Target, a DUF3194 domain-containing protein from the TACK group: METVEDIGLPELTSEQIEELCSVAEEAARKHVLSKVSPKRIESLNISVETEGTKPVTITVDVEVSLSPIMKNFNVEKLADEAVKEAFSSVEKYLRELKCQSEK

Starting antibody Fv: VH: EVQLQQSGPELVKPGASVKMSCKASGYIFKGDTIHWVKQKPGQGLEWIGYIFLFQGLAKYNEKFKGKATLTSDKSSSTAYMELSSLTSEDSAVYYCARYNIHIYWGQGTLVTVSA VL: DIVMTQSPATLSVTPGDRVSLSCRASQSIGEHLHWYRQKSHESPRLLIKYADLLESGIPSRFSGSGSGSDFTLSINSVEPEDVGVYYCQNVLTRVLTFGSGTKLEIK

Co-folded model of the target and the binder:
Amino acid sequence: METVEDIGLPELTSEQIEELCSVAEEAARKHVLSKVSPKRIESLNISVETEGTKPVTITVDVEVSLSPIMKNFNVEKLADEAVKEAFSSVEKYLRELKCQSEK
Amino acid sequence: EVQLQQSGPELVKPGASVKMSCKASGYIFKGDTIHWVKQKPGQGLEWIGYIFLFQGLAKYNEKFKGKATLTSDKSSSTAYMELSSLTSEDSAVYYCARYNIHIYWGQGTLVTVSA
Amino acid sequence: DIVMTQSPATLSVTPGDRVSLSCRASQSIGEHLHWYRQKSHESPRLLIKYADLLESGIPSRFSGSGSGSDFTLSINSVEPEDVGVYYCQNVLTRVLTFGSGTKLEIK
Repeated sequence: METVEDIGLPELTSEQIEELCSVAEEAARKHVLSKVSPKRIESLNISVETEGTKPVTITVDVEVSLSPIMKNFNVEKLADEAVKEAFSSVEKYLRELKCQSEK
Repeated sequence: EVQLQQSGPELVKPGASVKMSCKASGYIFKGDTIHWVKQKPGQGLEWIGYIFLFQGLAKYNEKFKGKATLTSDKSSSTAYMELSSLTSEDSAVYYCARYNIHIYWGQGTLVTVSA
Repeated sequence: DIVMTQSPATLSVTPGDRVSLSCRASQSIGEHLHWYRQKSHESPRLLIKYADLLESGIPSRFSGSGSGSDFTLSINSVEPEDVGVYYCQNVLTRVLTFGSGTKLEIK
């Protein structure tokens, strides 16, 4: 679980918060699916929550359950990596917004 | 086992709004999403958007921004879709679907827009 | 957005025929494709998950193949109950897109 610090952006609109959450979820999902076939996944639950508007705090939680045949797979590491990818993508999105707002 | 129950058929006049529901049963995760899909008579399936059931955050197909509004009530595990400024082009069956790695469909809600 | 293109639009067959339905994605989606059959006045019914995984309760005459951008649904001996419209669906992301459908008819 990680949070994004304010980097000098103005207050985010609700549409920007929606996109930010989508960016985070998609990045986490993409990472998990790059490492494990969906046929081996029993459940994949990615929760993205936001709090505040200035600053915006983002919480990403990833829960993965794999087929029993995958019992030696390090699920905790996979989830941690997916969270890291989500925040990397969030940071990229926020930097792009900053560049657009400065013109 | 997850089941989705949608609200009943609606007969509405042009220019009005309609709000339909999609109630999820079974275990609900914070990351669960409800997707909405439109199907006009004799036509294909068109994705409208999704909502995180617990957080209430939504993402829309650009085509439906301004037409559809997605909301949720986490205490009742129910997602809602409101369609505004109805025209005959909005006459369709509207499906909800719960999506994660697995997908589960509701039975559909028929909306008929008639003068 | 990823565009899903299905062909043919309509397929008229005789019971017992072997048929193949095509679905093409505008960019690679790996194995992230579902197939549905929809009968009149019903919700879509999931047949095949992730290109080739048969859904529980679906007859073994149905099979799926392909990966990347080209996918095929096969029915090795069509039965009258298979009449309906078949849709492919991109499931790579939560932005779910569908093909336009293939209508299967019995002559």

The site comprised a glutamate-rich helical face (S14 to L33), a short connecting segment (S37 to I41) and strand residues E42 to E49, D61 and E63. Binder residues carry the prefix H: (heavy chain) or L: (light chain) and are numbered sequentially along each chain; unprefixed residues belong to the target. All structures and binding effects were computed, not measured. Each trial was compared with the parent sequence, the best design up to that point.

Trial 1 introduced H:G31Q in CDR-H1, where the glycine only grazed I46 and S47. Once the mutation was in place, the binder was predicted to bind far more loosely, and the parent sequence was kept. The glutamine packed against E25, N45 and I46 and hydrogen-bonded to the I46 backbone, while H:K59 lost S22. These contacts did not explain the drop, although a side chain this close to the strand may crowd the loop.

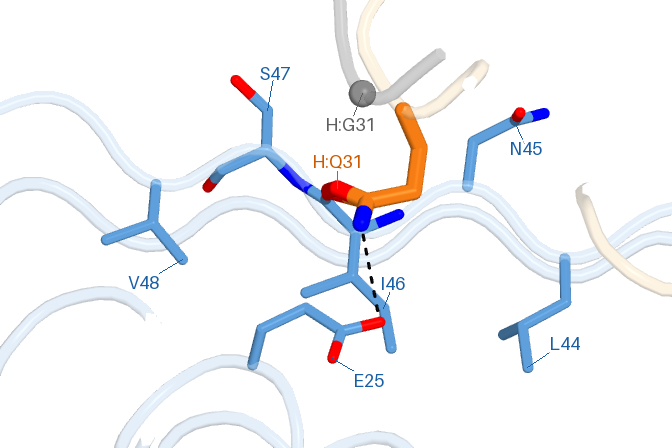
H:G31Q near E25 and L44 to V48, with the old side chain in gray, the new one in orange and target residues in blue. In every panel, a dashed line is a polar contact in that particular model; some don't hold up in repeat predictions, and the text doesn't count them.

Trial 2 combined H:F29Y/H:F52R/L:L96T. H:F29 in CDR-H1 had packed against N45, H:F52 in CDR-H2 against E25, and L:L96 had no stable contact. According to the structural model, the combination increased binding, and it became the parent sequence. In a shifted pose, H:Y29 lay across N45, I46, S47 and E63 and hydrogen-bonded to D61 and the N45 backbone. H:R52 formed salt bridges with E18 and E25, packed against C21 and hydrogen-bonded to S22, while L:T96 made no stable contact. A hydroxyl and a positive charge plausibly suited these acidic surfaces better than phenyl rings, although their contributions were not separated here.

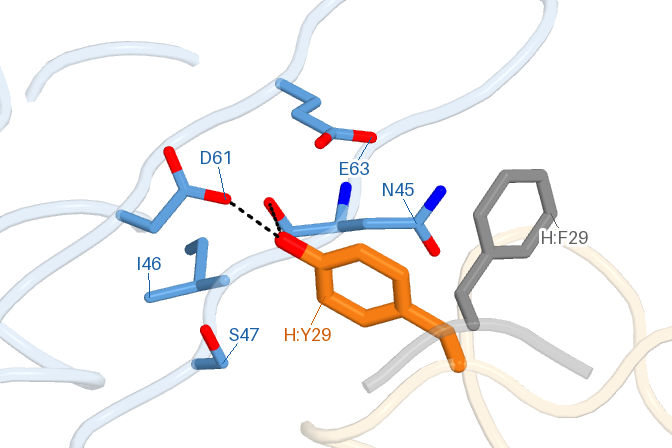
H:F29Y beside N45, I46, S47, D61 and E63.

Trial 3 tested H:T33L/L:H32L. H:T33 had no stable contact, and L:H32 in CDR-L1 only brushed R29 and L33. With this pair, predicted binding improved, and both mutations were carried forward. L:L32 packed against L33, whereas H:L33 did not engage the target. Elsewhere, salt bridges formed from H:K30 to D61 and from L:E31 to K39. Better nonpolar packing on the target's leucine was a likely contributor, but an indirect effect of H:L33 could not be excluded.

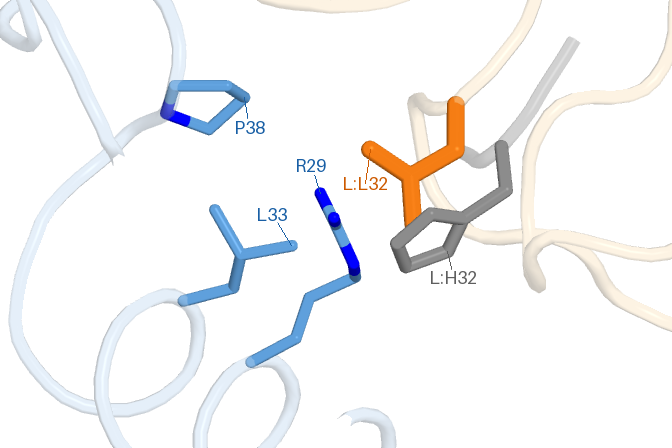
L:H32L near R29, L33 and P38.

Trial 4 made H:Y29L/H:Q55K. The tyrosine had covered N45 to S47 and E63, and the CDR-H2 glutamine had hydrogen-bonded to the V48 backbone. Per the model, the pair probably lowered affinity, and it was discarded. H:L29 reached only N45, H:K55 made merely glancing contacts, and the salt bridge from H:K30 to D61 disappeared. Reduced coverage of the strands may have been responsible.

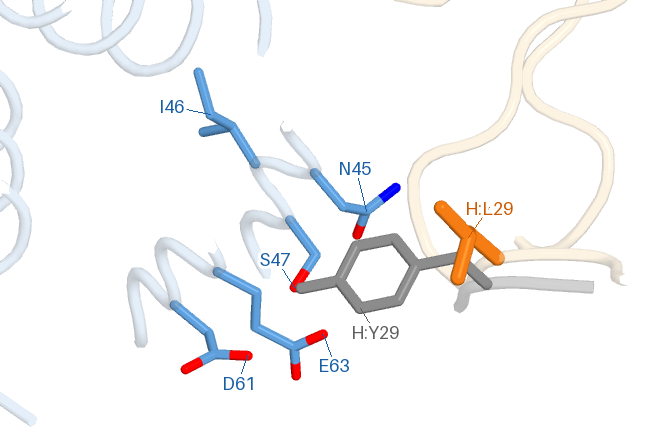
H:Y29L beside N45, I46, S47, D61 and E63.

Trial 5 introduced H:R52Y/H:L57G/L:Y50N. H:R52 had bridged E18 and E25, H:L57 had packed against I17 and E18, and L:Y50 against P38 and K39. The variant was predicted to be a far worse binder and was set aside. No reliable pose was obtained, so new contacts could not be assigned. Removing charge pairing and packing from both chains at once may have left too little to anchor the Fv.

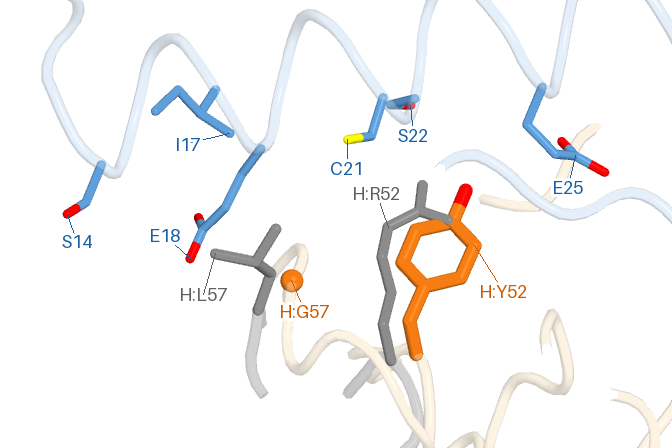
H:R52Y/H:L57G with S14, I17, E18, C21, S22 and E25.

Trial 6 tested H:G31N/H:Q55R/H:L57K. The original residues had, respectively, skimmed I46 and S47, hydrogen-bonded to the V48 backbone, and packed against I17 and E18. These mutations within the binding region strongly disfavored predicted binding, and the parent sequence stood. H:N31 hydrogen-bonded to E25, H:R55 packed against C21, and H:K57 hydrogen-bonded to S14 and rested on E18. Neither new positive charge formed a salt bridge, and H:Y29 lost I46, S47 and E63. As in trial 1, filling the glycine position may have disturbed the fit of CDR-H1.

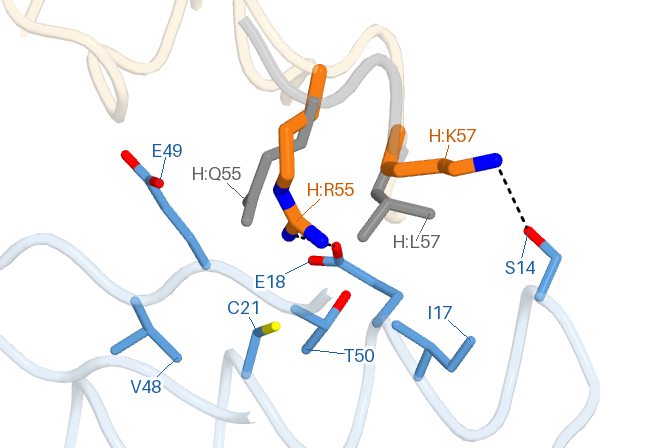
H:Q55R/H:L57K near S14, I17, E18, C21, V48 and E49.

Trial 7 placed H:G31M/H:Q55I/H:L57T at the same positions, which in the parent sequence lay against I46 and S47, the V48 backbone, and I17 and E18. With these substitutions, the binder was expected to bind more loosely, and they were not retained. H:M31 packed against C21 and V48, H:I55 had no stable contact, and H:T57 kept the leucine's partners while adding a hydrogen bond to E18. H:Y29 again lost I46, S47 and E63, suggesting that the local gains came at the expense of strand packing.

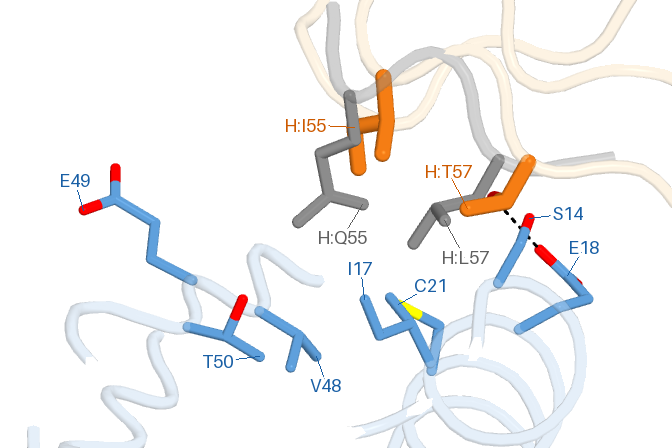
H:Q55I/H:L57T near I17, E18, C21, V48 and E49.

Trial 8 made H:Y99F, removing a hydroxyl from a CDR-H3 residue with no stable target contact. According to the structural model, this increased binding, and the variant became the parent sequence. H:F99 likewise stayed off the target. The backbones of L:V91 and L:L92 gained hydrogen bonds to R29, while H:Q55 lost its bond to V48 and L:R94 its salt bridge with E25. The R29 bonds had also appeared in trials 4 and 6, so they did not explain the gain alone. The effect was presumably indirect, perhaps through packing within the Fv.

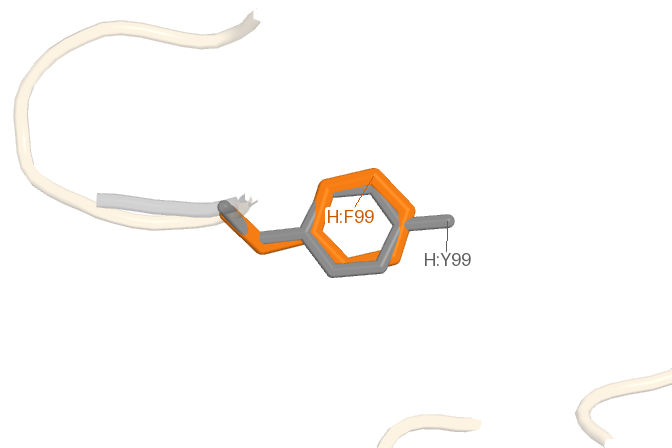
H:Y99F, with no target residue close enough to be drawn.

Trial 9 combined H:K59A/H:R98E. H:K59 had packed against E18 and formed a salt bridge with E19, whereas H:R98 had only grazed N45. Predicted binding was essentially unaffected, and the parent sequence was kept. H:A59 still touched E18, and H:E98 had no stable contact. The E19 salt bridge therefore appeared dispensable, unless the two mutations offset each other.

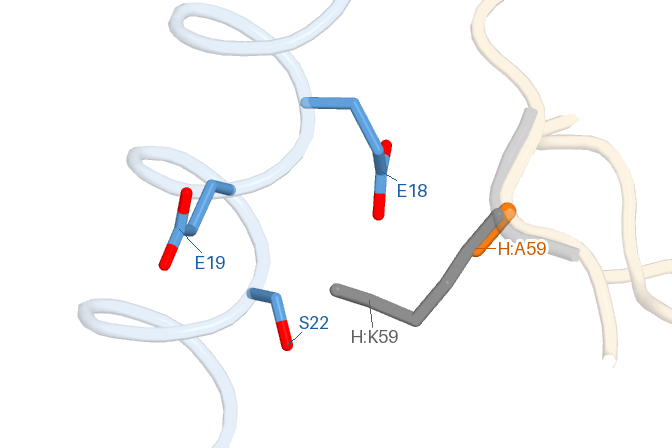
H:K59A beside E18, E19 and S22.

Trial 10 tested H:I101V in CDR-H3, where the isoleucine packed against I41, S43 and L44. Per the model, this probably left affinity about the same, and the isoleucine was retained. The valine kept I41 and S43 but no longer reached L44, suggesting that a slightly shorter branched side chain supplied most of the useful packing.

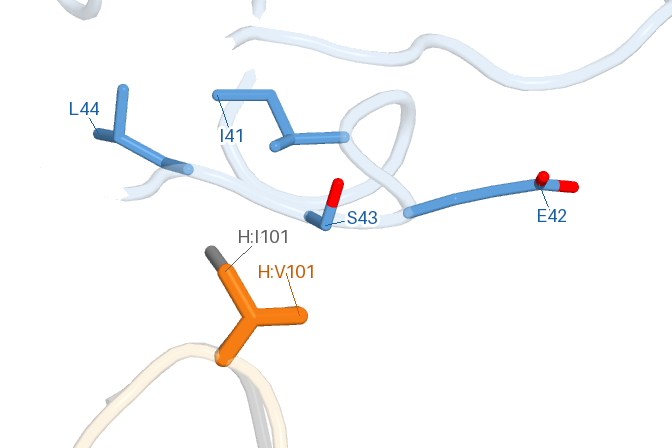
H:I101V beside I41, E42, S43 and L44.

Trial 11 introduced H:G31Y/H:N100Q. The glycine had lightly touched I46 and S47, and the CDR-H3 asparagine had hydrogen-bonded to the L44 backbone. The variant was predicted to be a far worse binder and was discarded. H:Y31 packed against S47 and hydrogen-bonded to E49, but H:Y29 lost I46, S47 and D61, and H:Q100 made no stable contact. Either crowding in CDR-H1 or an amide too long to meet the strand backbone could have accounted for the loss.

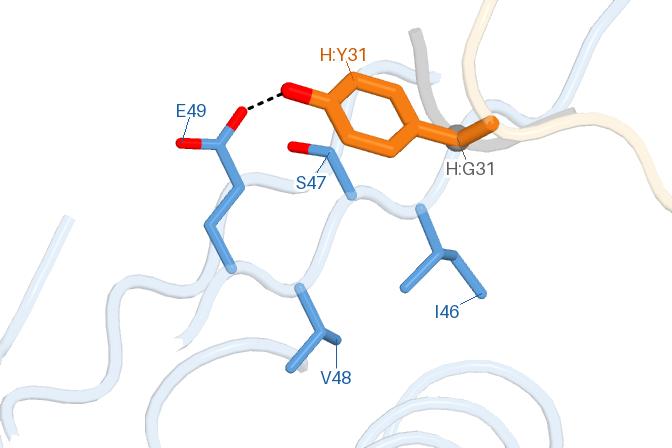
H:G31Y beside I46, S47, V48 and E49.

Trial 12 examined H:R52Y alone, replacing the arginine that packed against E18 and C21 and paired with E18 and E25. The mutation disfavored binding in the model and was not carried forward. The tyrosine kept only C21, and H:Y29 lost S47, D61 and E63. Together with trials 2 and 5, this suggested that the flanking glutamates were better served by a positive charge than by an aromatic ring.

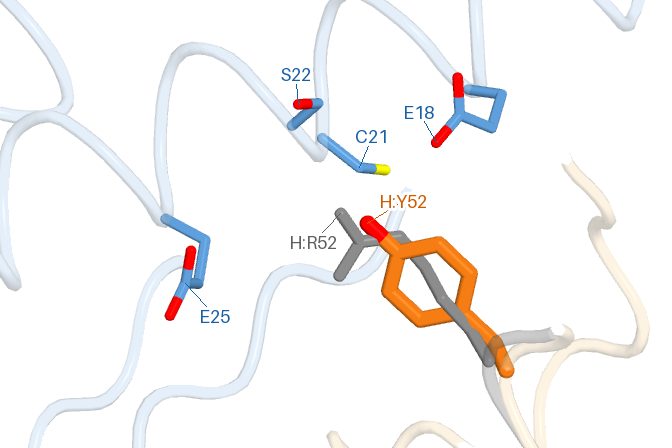
H:R52Y beside E18, C21, S22 and E25.

Trial 13 made H:K30G/L:D52I. H:K30 had packed against S47 and formed a salt bridge with D61, and L:D52 in CDR-L2 had paired with K39. Once both were replaced, the binder was predicted to bind more loosely, and the parent sequence stood. H:G30 only brushed S47, L:I52 had no stable contact, and H:Y29 lost part of its footprint. The loss of charge pairing was a likely cause, although neither mutation was tested alone.

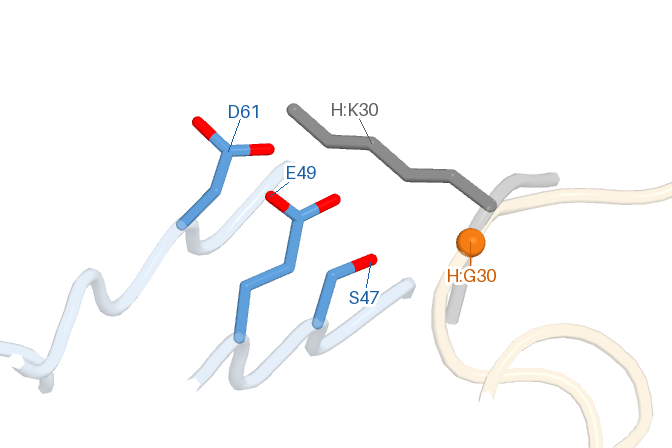
H:K30G near S47, E49 and D61.

Trial 14 tested L:L32D/L:L92S. L:L32 had packed against L33, and the backbone of L:L92 in CDR-L3 had hydrogen-bonded to R29. According to the structural model, the pair decreased binding, and it was set aside. L:D32 made no stable contact, and L:S92 only grazed K30. A carboxylate was probably a poor partner for the target's leucine, consistent with trial 3, but the serine may also have contributed.

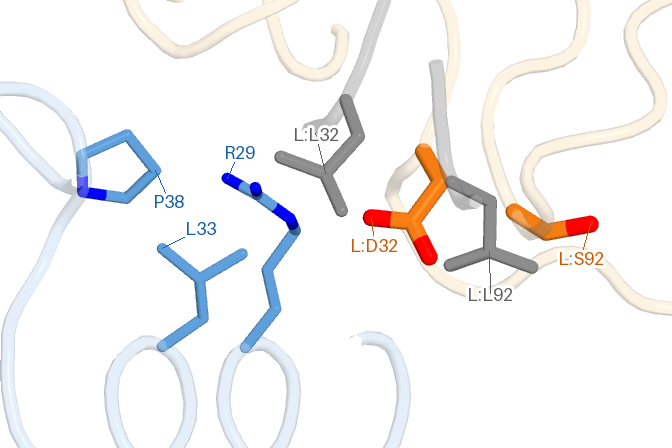
L:L32D/L:L92S near R29, L33 and P38.

Trial 15 combined H:Y29T/L:Y50S/L:R94S. H:Y29 had covered the strands and hydrogen-bonded to D61, L:Y50 had packed against P38 and K39, and L:R94 had lain along E25, E26 and the like-charged R29. With this combination, predicted binding suffered, and the parent sequence was kept. H:T29 reached only N45, while L:S50 and L:S94 merely skimmed P38 and E25, respectively. The shorter side chains presumably gave up more packing than was repaid by relieving any repulsion near R29.

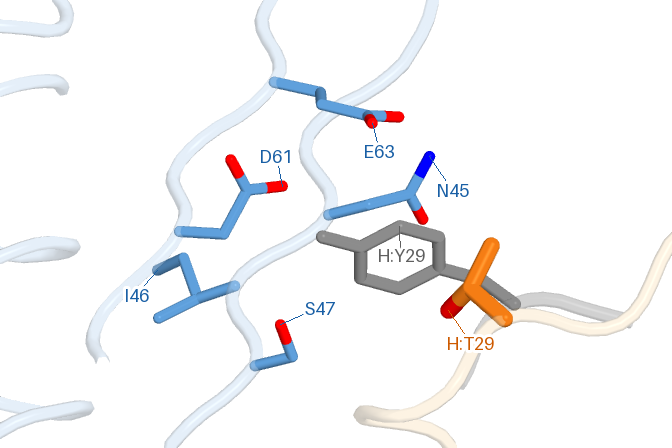
H:Y29T beside N45, I46, S47, D61 and E63.

The best design overall was that of trial 8, carrying H:F29Y/H:T33L/H:F52R/H:Y99F/L:H32L/L:L96T. It had a confidently modelled interface and was predicted to bind far better than the starting Fv.

Final sequence: VH: EVQLQQSGPELVKPGASVKMSCKASGYIYKGDLIHWVKQKPGQGLEWIGYIRLFQGLAKYNEKFKGKATLTSDKSSSTAYMELSSLTSEDSAVYYCARFNIHIYWGQGTLVTVSA VL: DIVMTQSPATLSVTPGDRVSLSCRASQSIGELLHWYRQKSHESPRLLIKYADLLESGIPSRFSGSGSGSDFTLSINSVEPEDVGVYYCQNVLTRVTTFGSGTKLEIK

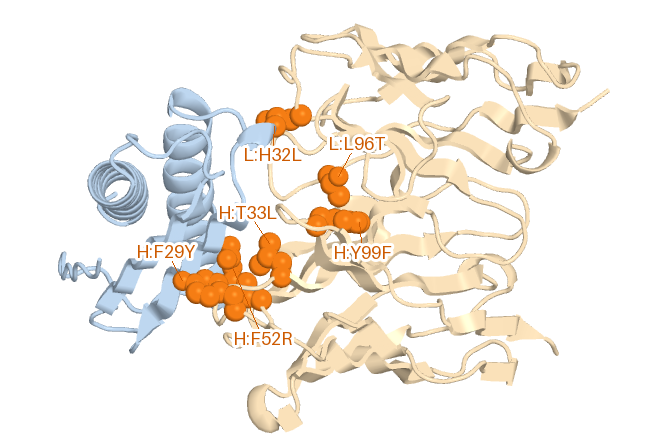
The final complex, with the target in pale blue, the binder in pale orange and side chains differing from the start as orange spheres.

Overall, the predictions favored a binder that spanned both the acidic helix and the strands. The clearest preferences, each backed by a single mutation, were arginine at H:52 between E18 and E25, glycine at H:31 beside the strand, and phenylalanine at H:99, away from direct contact. Combined mutations also pointed to tyrosine at H:29 across N45 to S47, lysine at H:30 near D61, a short amide at H:100 for the L44 backbone, and leucine at L:32 against L33. They likewise supported keeping L:Y50 and L:D52 around P38 and K39. H:101 accepted isoleucine or valine, and the charge at H:59 appeared optional. The predictions disfavored every side chain tried at H:31, even those that made new contacts, along with tyrosine at H:52 and variants that shrank H:29 or placed a carboxylate at L:32.